The target was the ribonuclease P protein component of a Syntrophomonadaceae bacterium.

Target sequence: MLDKDSRIRKNKDYQRIFQKSRWISGRWVTLHYRSGEGKRSRWGIVVSRRVGNAVVRNRVRRKIRVICAALDLRLTRKIDLIIVGKKGIDKADFWDLKADLEQICRRAQLIRERGKVEPEKKGTEHGK

Starting nanobody (VHH), numbered sequentially along the chain: QVQLVESGGGLVQPGGSLRLSCAASGFTLSDHWMSWVRQAPGEGFEWVSSIFPDGSVIDGDSAKGRFTTSRDDAKNTLYLQMSNLQPEDTGVYYCATHDHEGGWFYLDSWGQGTQVTVSS

Computed backbone of the complex, before any changes:
């Protein structure tokens, strides 16, 4: 778990992202995102205490982490992303949550289509 | 130094089975969130499954009902038991660790991969 100084730094980083990011809302989550400058894309998760107790929140975070890891493999560029869980997300089926996050990322044009052969195009650079 | 080495790939006929291994060194595998990922020829990477320190597993669409993820803590090794393999399962299979820093998380380390080819 994060220590106190790391939590303070995390809050400042998240506030910067929230202030200067684009966002898009789905059924269960809101995605905040902006171009990243680090070595790789970074993912953050916010699940408030309104969602449930610590056990419930950890289960929700674990689901979101796995879905984010799967989507990270399909990102076309380096992005800082924060996933904010909406009230009621604890009742979301894993597959419904996965579909929600995937369609949000697709609408934001952040991911490549899974299973498609990548067409050859002039000046096109592959992601990751 | 952290290392992940995948093995157990090969050529199989459709409907066949394979057991992939991922030997870890330089860290205790059971303390980490681990994943299997794959890349088919001409395609991007696809997440296959994840296993968490408590042993719980979450499977992707490609793994559901056909693949089993497990680990042997004494051997510090992650496994992917694959059954009813089909040509679309052809690709390079990797195991990966996930890490976090300052409240952010990301995919950290990969192995070199092991080739699985499903062809008649």
């Amino acid at each position: 778990m994060l220590d106190k100084d790391s939590r303070i730094r995390k809050n400042k980083d998240y506030q910067r992202i929230f202030q200067k990011s684009r966002w898009i809302s789905g059924r269960w989550v809101t995605l905040h995102y902006r171009s990243g400058e680090g070595k790789r894309s970074r993912w953050g998760i916010v699940v408030s205490r309104r969602v449930g107790n610590a056990v419930v929140r950890n289960r929700v975070r674990r689901k979101i982490r796995v879905i984010c890891a799967a989507l990270d493999l399909r990102l076309t560029r380096k992005i800082d992303l924060i996933i904010v869980g909406k009230k009621g997300i604890d009742k979301a089926d894993f597959w419904d949550l996965k579909a929600d996050l995937e369609q949000i990322c697709r609408r934001a044009q952040l991911i490549r289509e899974r299973g498609k052969v990548e067409p050859e195009k002039k000046g096109t650079e592959h992601g990751k | 130094q952290v290392q992940l080495v995948e093995s157990g790939g090969g050529l199989v006929q459709p409907g066949g089975s394979l057991r992939l291994s991922c030997a870890a060194s330089g860290f205790t595998l059971s303390d980490h969130w681990m994943s299997w990922v794959r890349q088919a020829p001409g395609e991007g990477f696809e997440w296959v499954s994840s296993i968490f320190p408590d042993g719980s597993v979450i499977d992707g669409d490609s793994a559901k009902g056909r693949f089993t993820t497990s680990r042997d803590d004494a051997k510090n090794t992650l496994y992917l038991q694959m059954s009813n393999l089909q040509p679309e399962d052809t690709g390079v299979y990797y195991c990966a660790t996930h890490d976090h820093e300052g409240g952010w998380f990301y995919l950290d380390s990969w192995g070199q991969g092991t080739q699985v080819t499903v062809s008649s």

All structures and binding effects described here were computed, and confirming them would take experiments.

The first variant carried F52L in the binder's CDR2 and was predicted to impair binding. The substitution exchanged an aromatic ring for a smaller, branched side chain. Neither the starting design nor the variant could be placed reliably on the target, so no contacts explained the result. The starting sequence remained the working design.

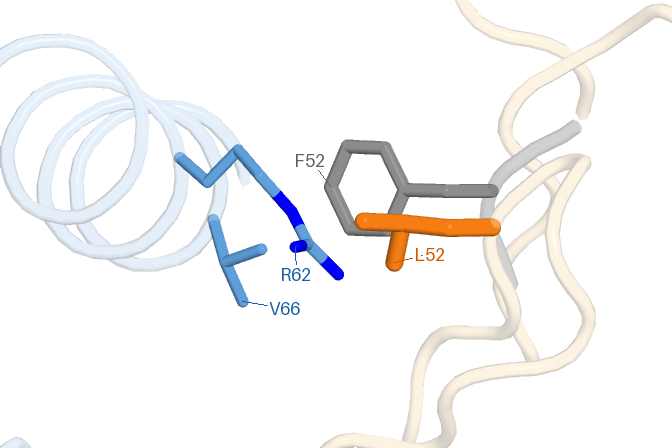
F52L near target R62 and V66, with the old side chain in gray, the new one in orange and target residues in blue. Each close-up shows one of several predicted models, with close polar atoms joined by dashes; a bond that most other predictions lack is treated as absent in the text.

D108E, in CDR3, was also predicted to impair binding. Glutamate kept the negative charge and extended it by one methylene group. The binder's position on the target was still uncertain, leaving no structural explanation, and the substitution was dropped.

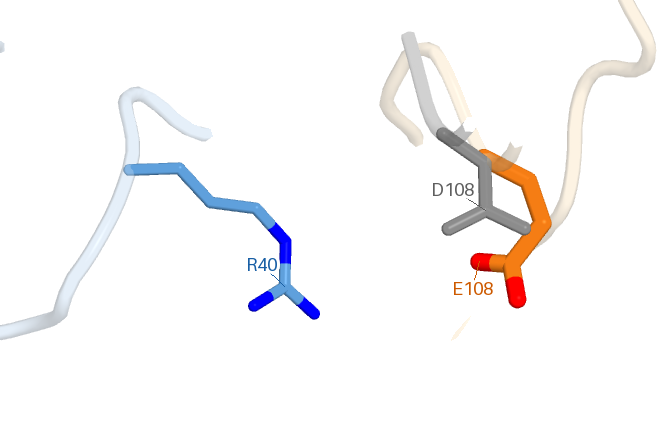
The binder's D108E substitution, shown with target R40.

W33I, in CDR1, was predicted to improve binding greatly. The nanobody now took up a well-defined position, with its I33 packed against R65 in a target helix. Although arginine is charged at its tip, its aliphatic stem offers a surface to a hydrophobic neighbor. Isoleucine may have fitted there where the much larger tryptophan could not. This variant became the working design.

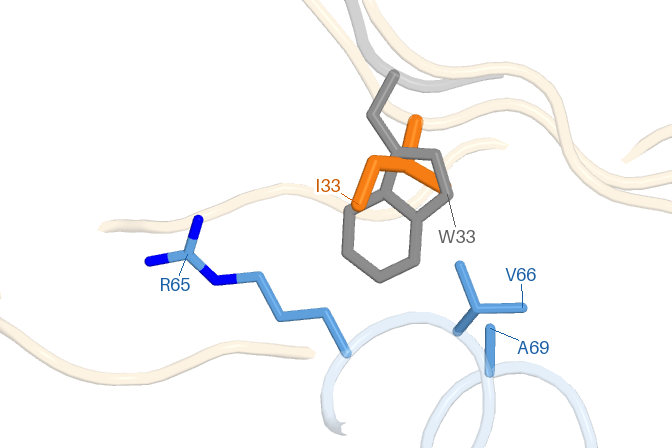
W33I with target residues R65, V66 and A69.

The CDR3 substitution H100E was predicted to impair binding severely. Binder H100 had only grazed target R65, yet with glutamate the complex lost its defined arrangement. An acid near an arginine might have seemed a natural match, but proximity does not guarantee a salt bridge. The slight original contact did not explain so large an effect, and histidine was retained.

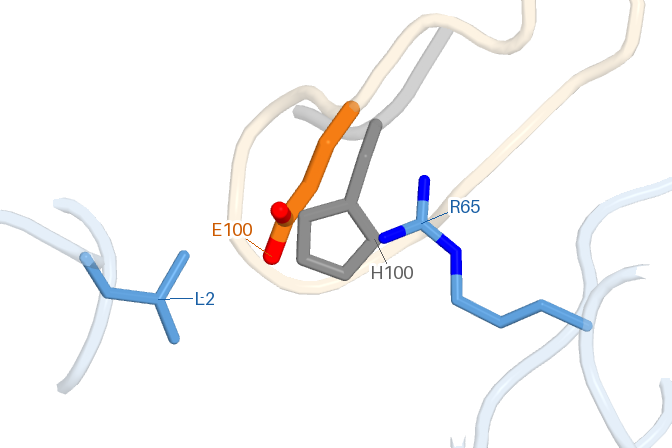
H100E with target residues L2 and R65.

S50M, in CDR2, brought a large predicted impairment of binding. The binder's small serine had rested against target V66, whereas the methionine variant had no reliable placement. Methionine is chemically compatible with valine, so the likelier difficulty was a lack of room for the longer side chain.

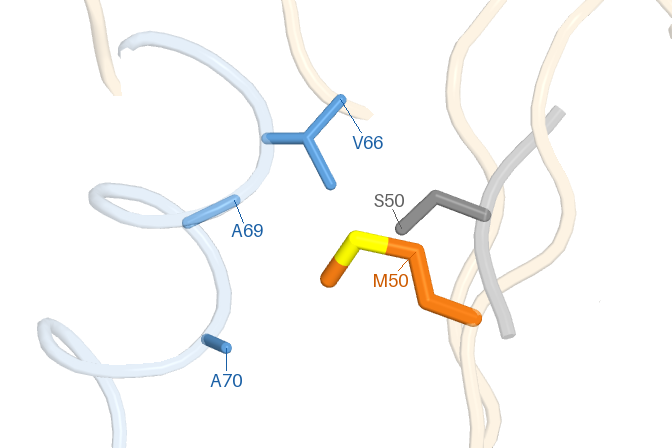
S50M alongside V66, A69 and A70 of the target.

With F105L in CDR3, binding was again predicted to be greatly impaired. Binder F105 had formed a backbone-to-backbone hydrogen bond with target W43 and packed against W43, R65, C68 and A69, bridging a strand and a helix. The leucine variant gave no dependable complex. Hydrophobicity alone was apparently insufficient at a site that suited the size and flat shape of a phenyl ring.

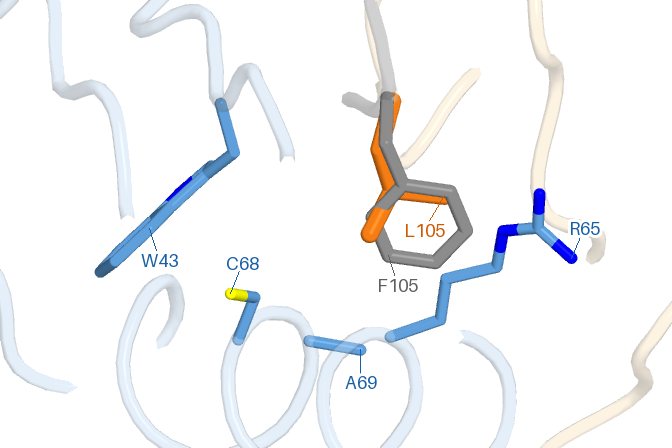
F105L among target residues W43, R65, C68 and A69.

The CDR2 variant D54N was predicted to impair binding sharply. Binder D54 had made a salt bridge with target R62, and with asparagine the binder's position became uncertain. Because the two side chains are nearly the same size, the result suggested that the negative charge mattered in this design.

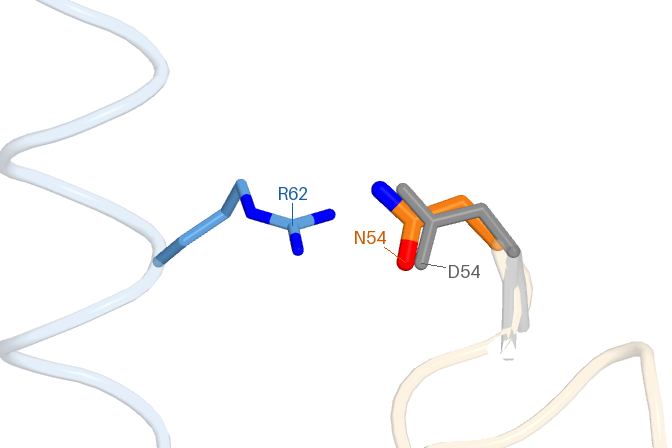
D54N near target R62, with the variant superimposed on the earlier design's pose.

Binding was predicted to be strongly impaired by H98K, in CDR3. The binder's histidine had lain against target A69, while the lysine variant could not be positioned with confidence. Replacing a compact ring with a flexible, positively charged chain may have cost packing, and the charge may have been unwelcome beside an arginine-bearing helix.

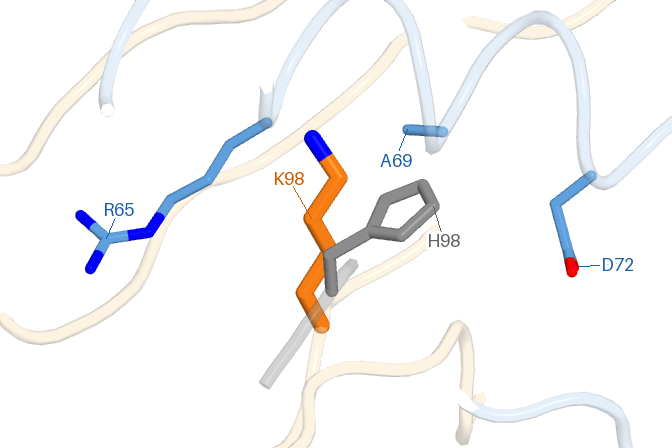
H98K with target residues R65, A69 and D72.

At the same position, H98Y was predicted to improve binding. Tyrosine preserved the packing against target A69, added a hydrogen bond to its backbone and reached target D72. Elsewhere, binder W110 gained contact with target K122, and binder D61 lost contact with target W95. The benefit plausibly came from keeping a ring while extending a hydroxyl toward the helix. The working design now carried W33I/H98Y.

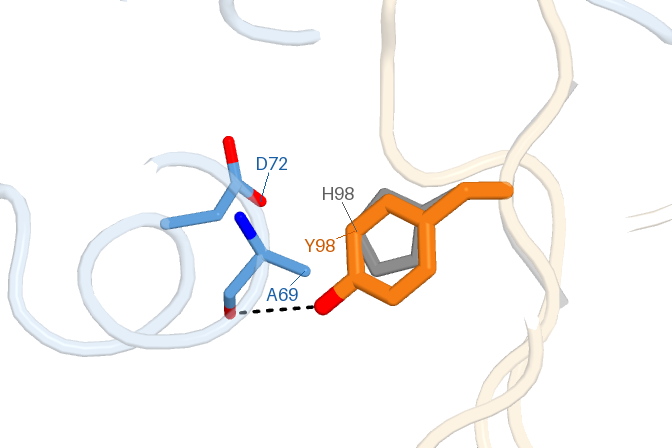
H98Y beside A69 and D72 of the target.

L107Q, in CDR3, was predicted to impair binding greatly. Binder L107 had packed against target L73 and made a backbone hydrogen bond to target R40, but glutamine only brushed these two residues and target D72. The contact between binder W110 and target K122 also disappeared, while that between binder D61 and target W95 returned. A polar amide was probably a poor partner for the hydrophobic L73, and the substitution was not kept.

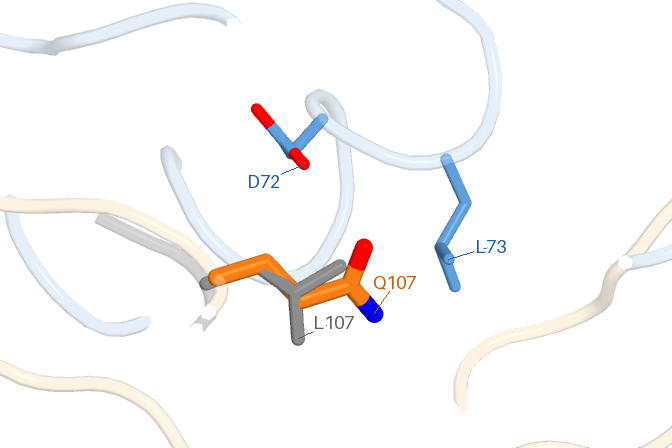
L107Q with target residues D72 and L73.

A severe impairment of binding was predicted for Y98L. It removed the CDR3 tyrosine that had hydrogen-bonded to the backbone of target A69 and packed against A69 and D72, and no reliable complex remained. Taken with the lysine result, this pointed to a preference for an aromatic ring at binder position 98, since neither a charged chain nor an aliphatic one had served.

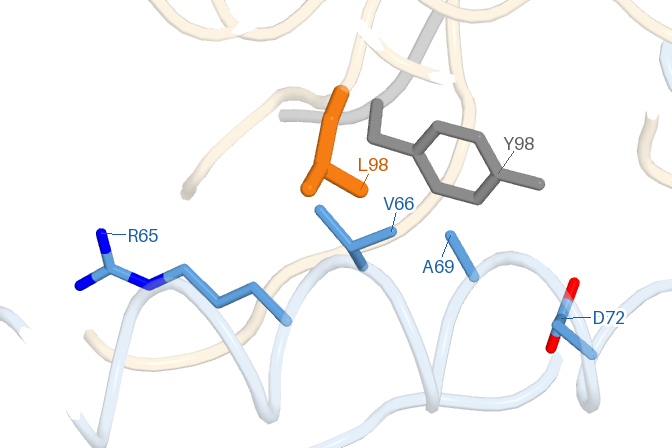
Y98L among target residues R65, V66, A69 and D72.

F52L was then tested in the W33I/H98Y background, where it was predicted to improve binding greatly. Leucine packed against target R62 and V66, just as phenylalanine had. Binder W47 and S50 lost their packing against V66, and binder S56 lost a hydrogen bond to R62, so the contacts did not account for the gain. The same substitution had been unfavorable in the starting design, which suggested that its value depended on the other substitutions first establishing a binding mode. The working design became W33I/F52L/H98Y.

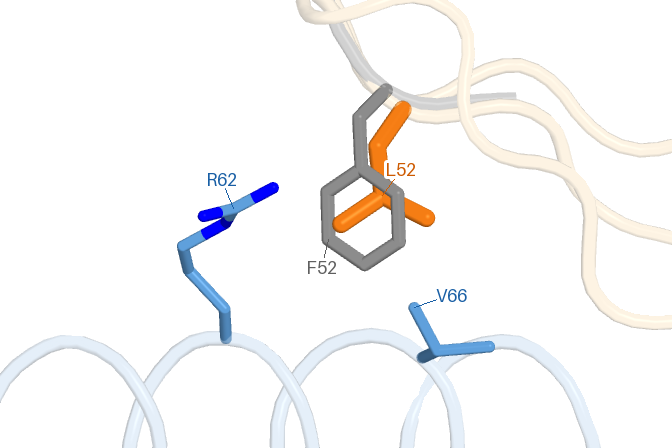
F52L with target residues R62 and V66.

G103I, in CDR3, left predicted binding essentially unchanged. The binder's glycine had made a backbone hydrogen bond to target Y14. Isoleucine instead packed against target G44 and formed a backbone-to-backbone hydrogen bond with target I45, while binder Y98 switched its hydrogen bond from the backbone of target A69 to D72. One set of interactions seemed to have been traded for another of similar worth, and glycine stayed.

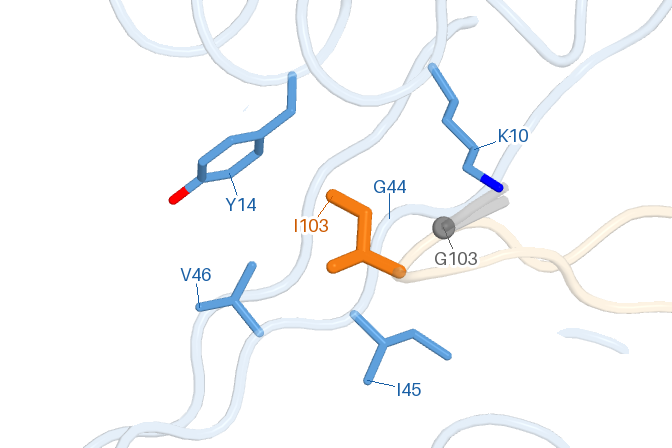
G103I among target residues K10, Y14, G44, I45 and V46.

F105Y added a hydroxyl to the CDR3 phenylalanine and was predicted to impair binding severely. Tyrosine kept the backbone hydrogen bond with target W43 and the packing against R65, and it touched target I45, but it no longer packed against W43, C68 or A69. A new salt bridge between binder D108 and target R40 did not make up the difference. With both leucine and tyrosine disfavored, this site appeared to need a ring without a polar extension.

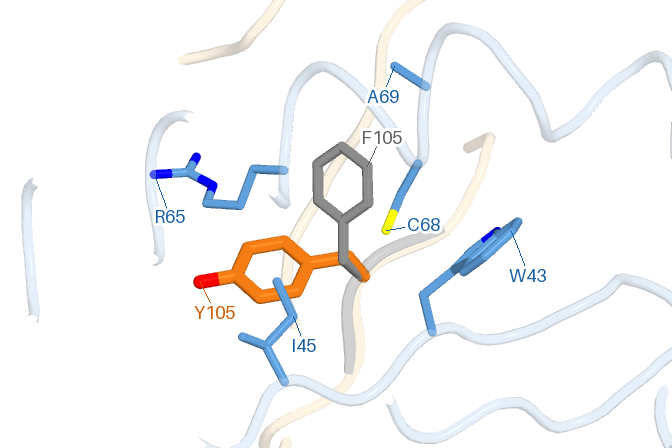
F105Y with target residues W43, I45, R65, C68 and A69.

L107R was predicted to have little effect on binding. Arginine maintained the backbone hydrogen bond to target R40 and the packing against target L73, and it added a salt bridge with target D72, to which binder Y98 also gained a hydrogen bond. Its long aliphatic stem could evidently stand in for leucine in a way that the shorter glutamine could not. The extra polar contacts brought no clear advantage, so leucine was retained.

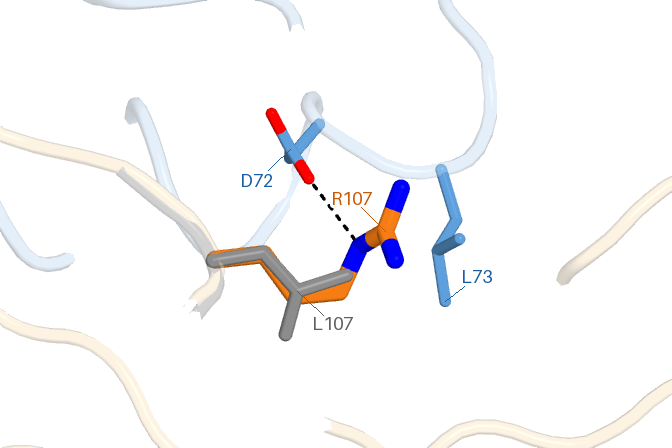
L107R beside D72 and L73 of the target.

Predicted binding was about the same with L52I, in CDR2. Isoleucine still packed against target R62 but no longer against V66. In this background, the position seemed to tolerate either branching pattern in a medium-sized aliphatic side chain. The working design kept leucine.

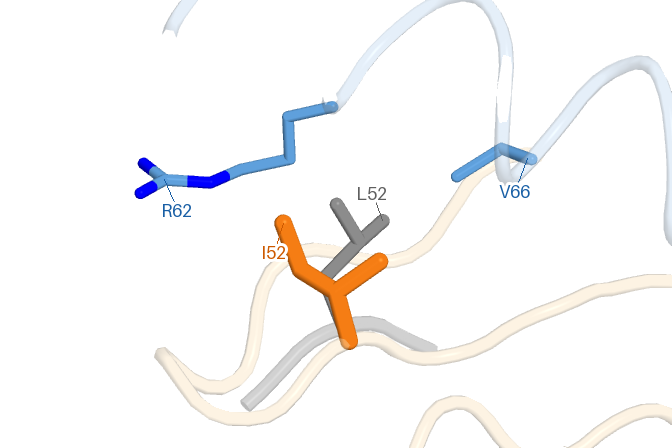
L52I with target residues R62 and V66.

S50L, also in CDR2, was predicted to impair binding greatly. In the working design, this serine made only glancing contact with target V66 and A69, yet the leucine variant had no well-defined position on the target. As with methionine, the likely cause was crowding. A residue that makes little contact can still matter by being small.

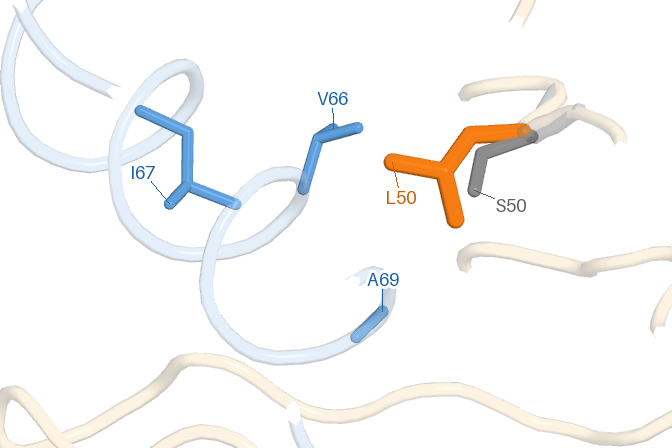
S50L near target V66, I67 and A69, with the variant superimposed on the earlier design's pose.

The best design overall was W33I/F52L/H98Y. It had a confidently modelled interface, and its predicted binding was greatly improved over that of the starting nanobody.

Final sequence: QVQLVESGGGLVQPGGSLRLSCAASGFTLSDHIMSWVRQAPGEGFEWVSSILPDGSVIDGDSAKGRFTTSRDDAKNTLYLQMSNLQPEDTGVYYCATYDHEGGWFYLDSWGQGTQVTVSS

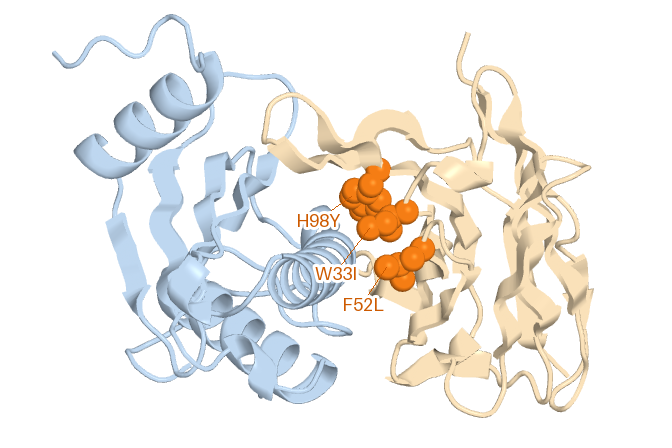
The final complex, with the target in pale blue, the binder in pale orange and side chains that differ from the start as orange spheres.

The predictions favored a binder that covered the target's helical face from R62 to L73 and laid CDR3 against the strand containing W43. Along the helix, they preferred medium-sized aliphatic residues at binder positions 33 and 52: isoleucine at 33 against target R65 and, with I33 and Y98 present, leucine or isoleucine at 52 against target R62. Binder position 98 did best with tyrosine, whose ring and hydroxyl engaged target A69. Position 105 called for phenylalanine between strand and helix, and position 107 for enough aliphatic surface to meet target L73, supplied by leucine or arginine.

Other parts of the modelled interface were never varied, so their preferences remained untested. Binder W104 hydrogen-bonded to target D13 and packed among target residues including Y14, I17, W43 and I82. In the binder's framework, V37, F45 and W110 gathered around target L73, W47 lay against target A70, F94, W95 and K98, and E46 and D61 formed salt bridges with target R114.

The predictions disfavored bulk at binder positions 33 and 50, lysine or leucine at 98, glutamate in place of H100, leucine or tyrosine at 105, and glutamine at 107. Neutralizing binder D54 was also costly when tested, although its salt bridge was not among the final contacts. Overall, they favored side chains of closely matched size and shape, and added salt bridges did not by themselves improve predicted binding.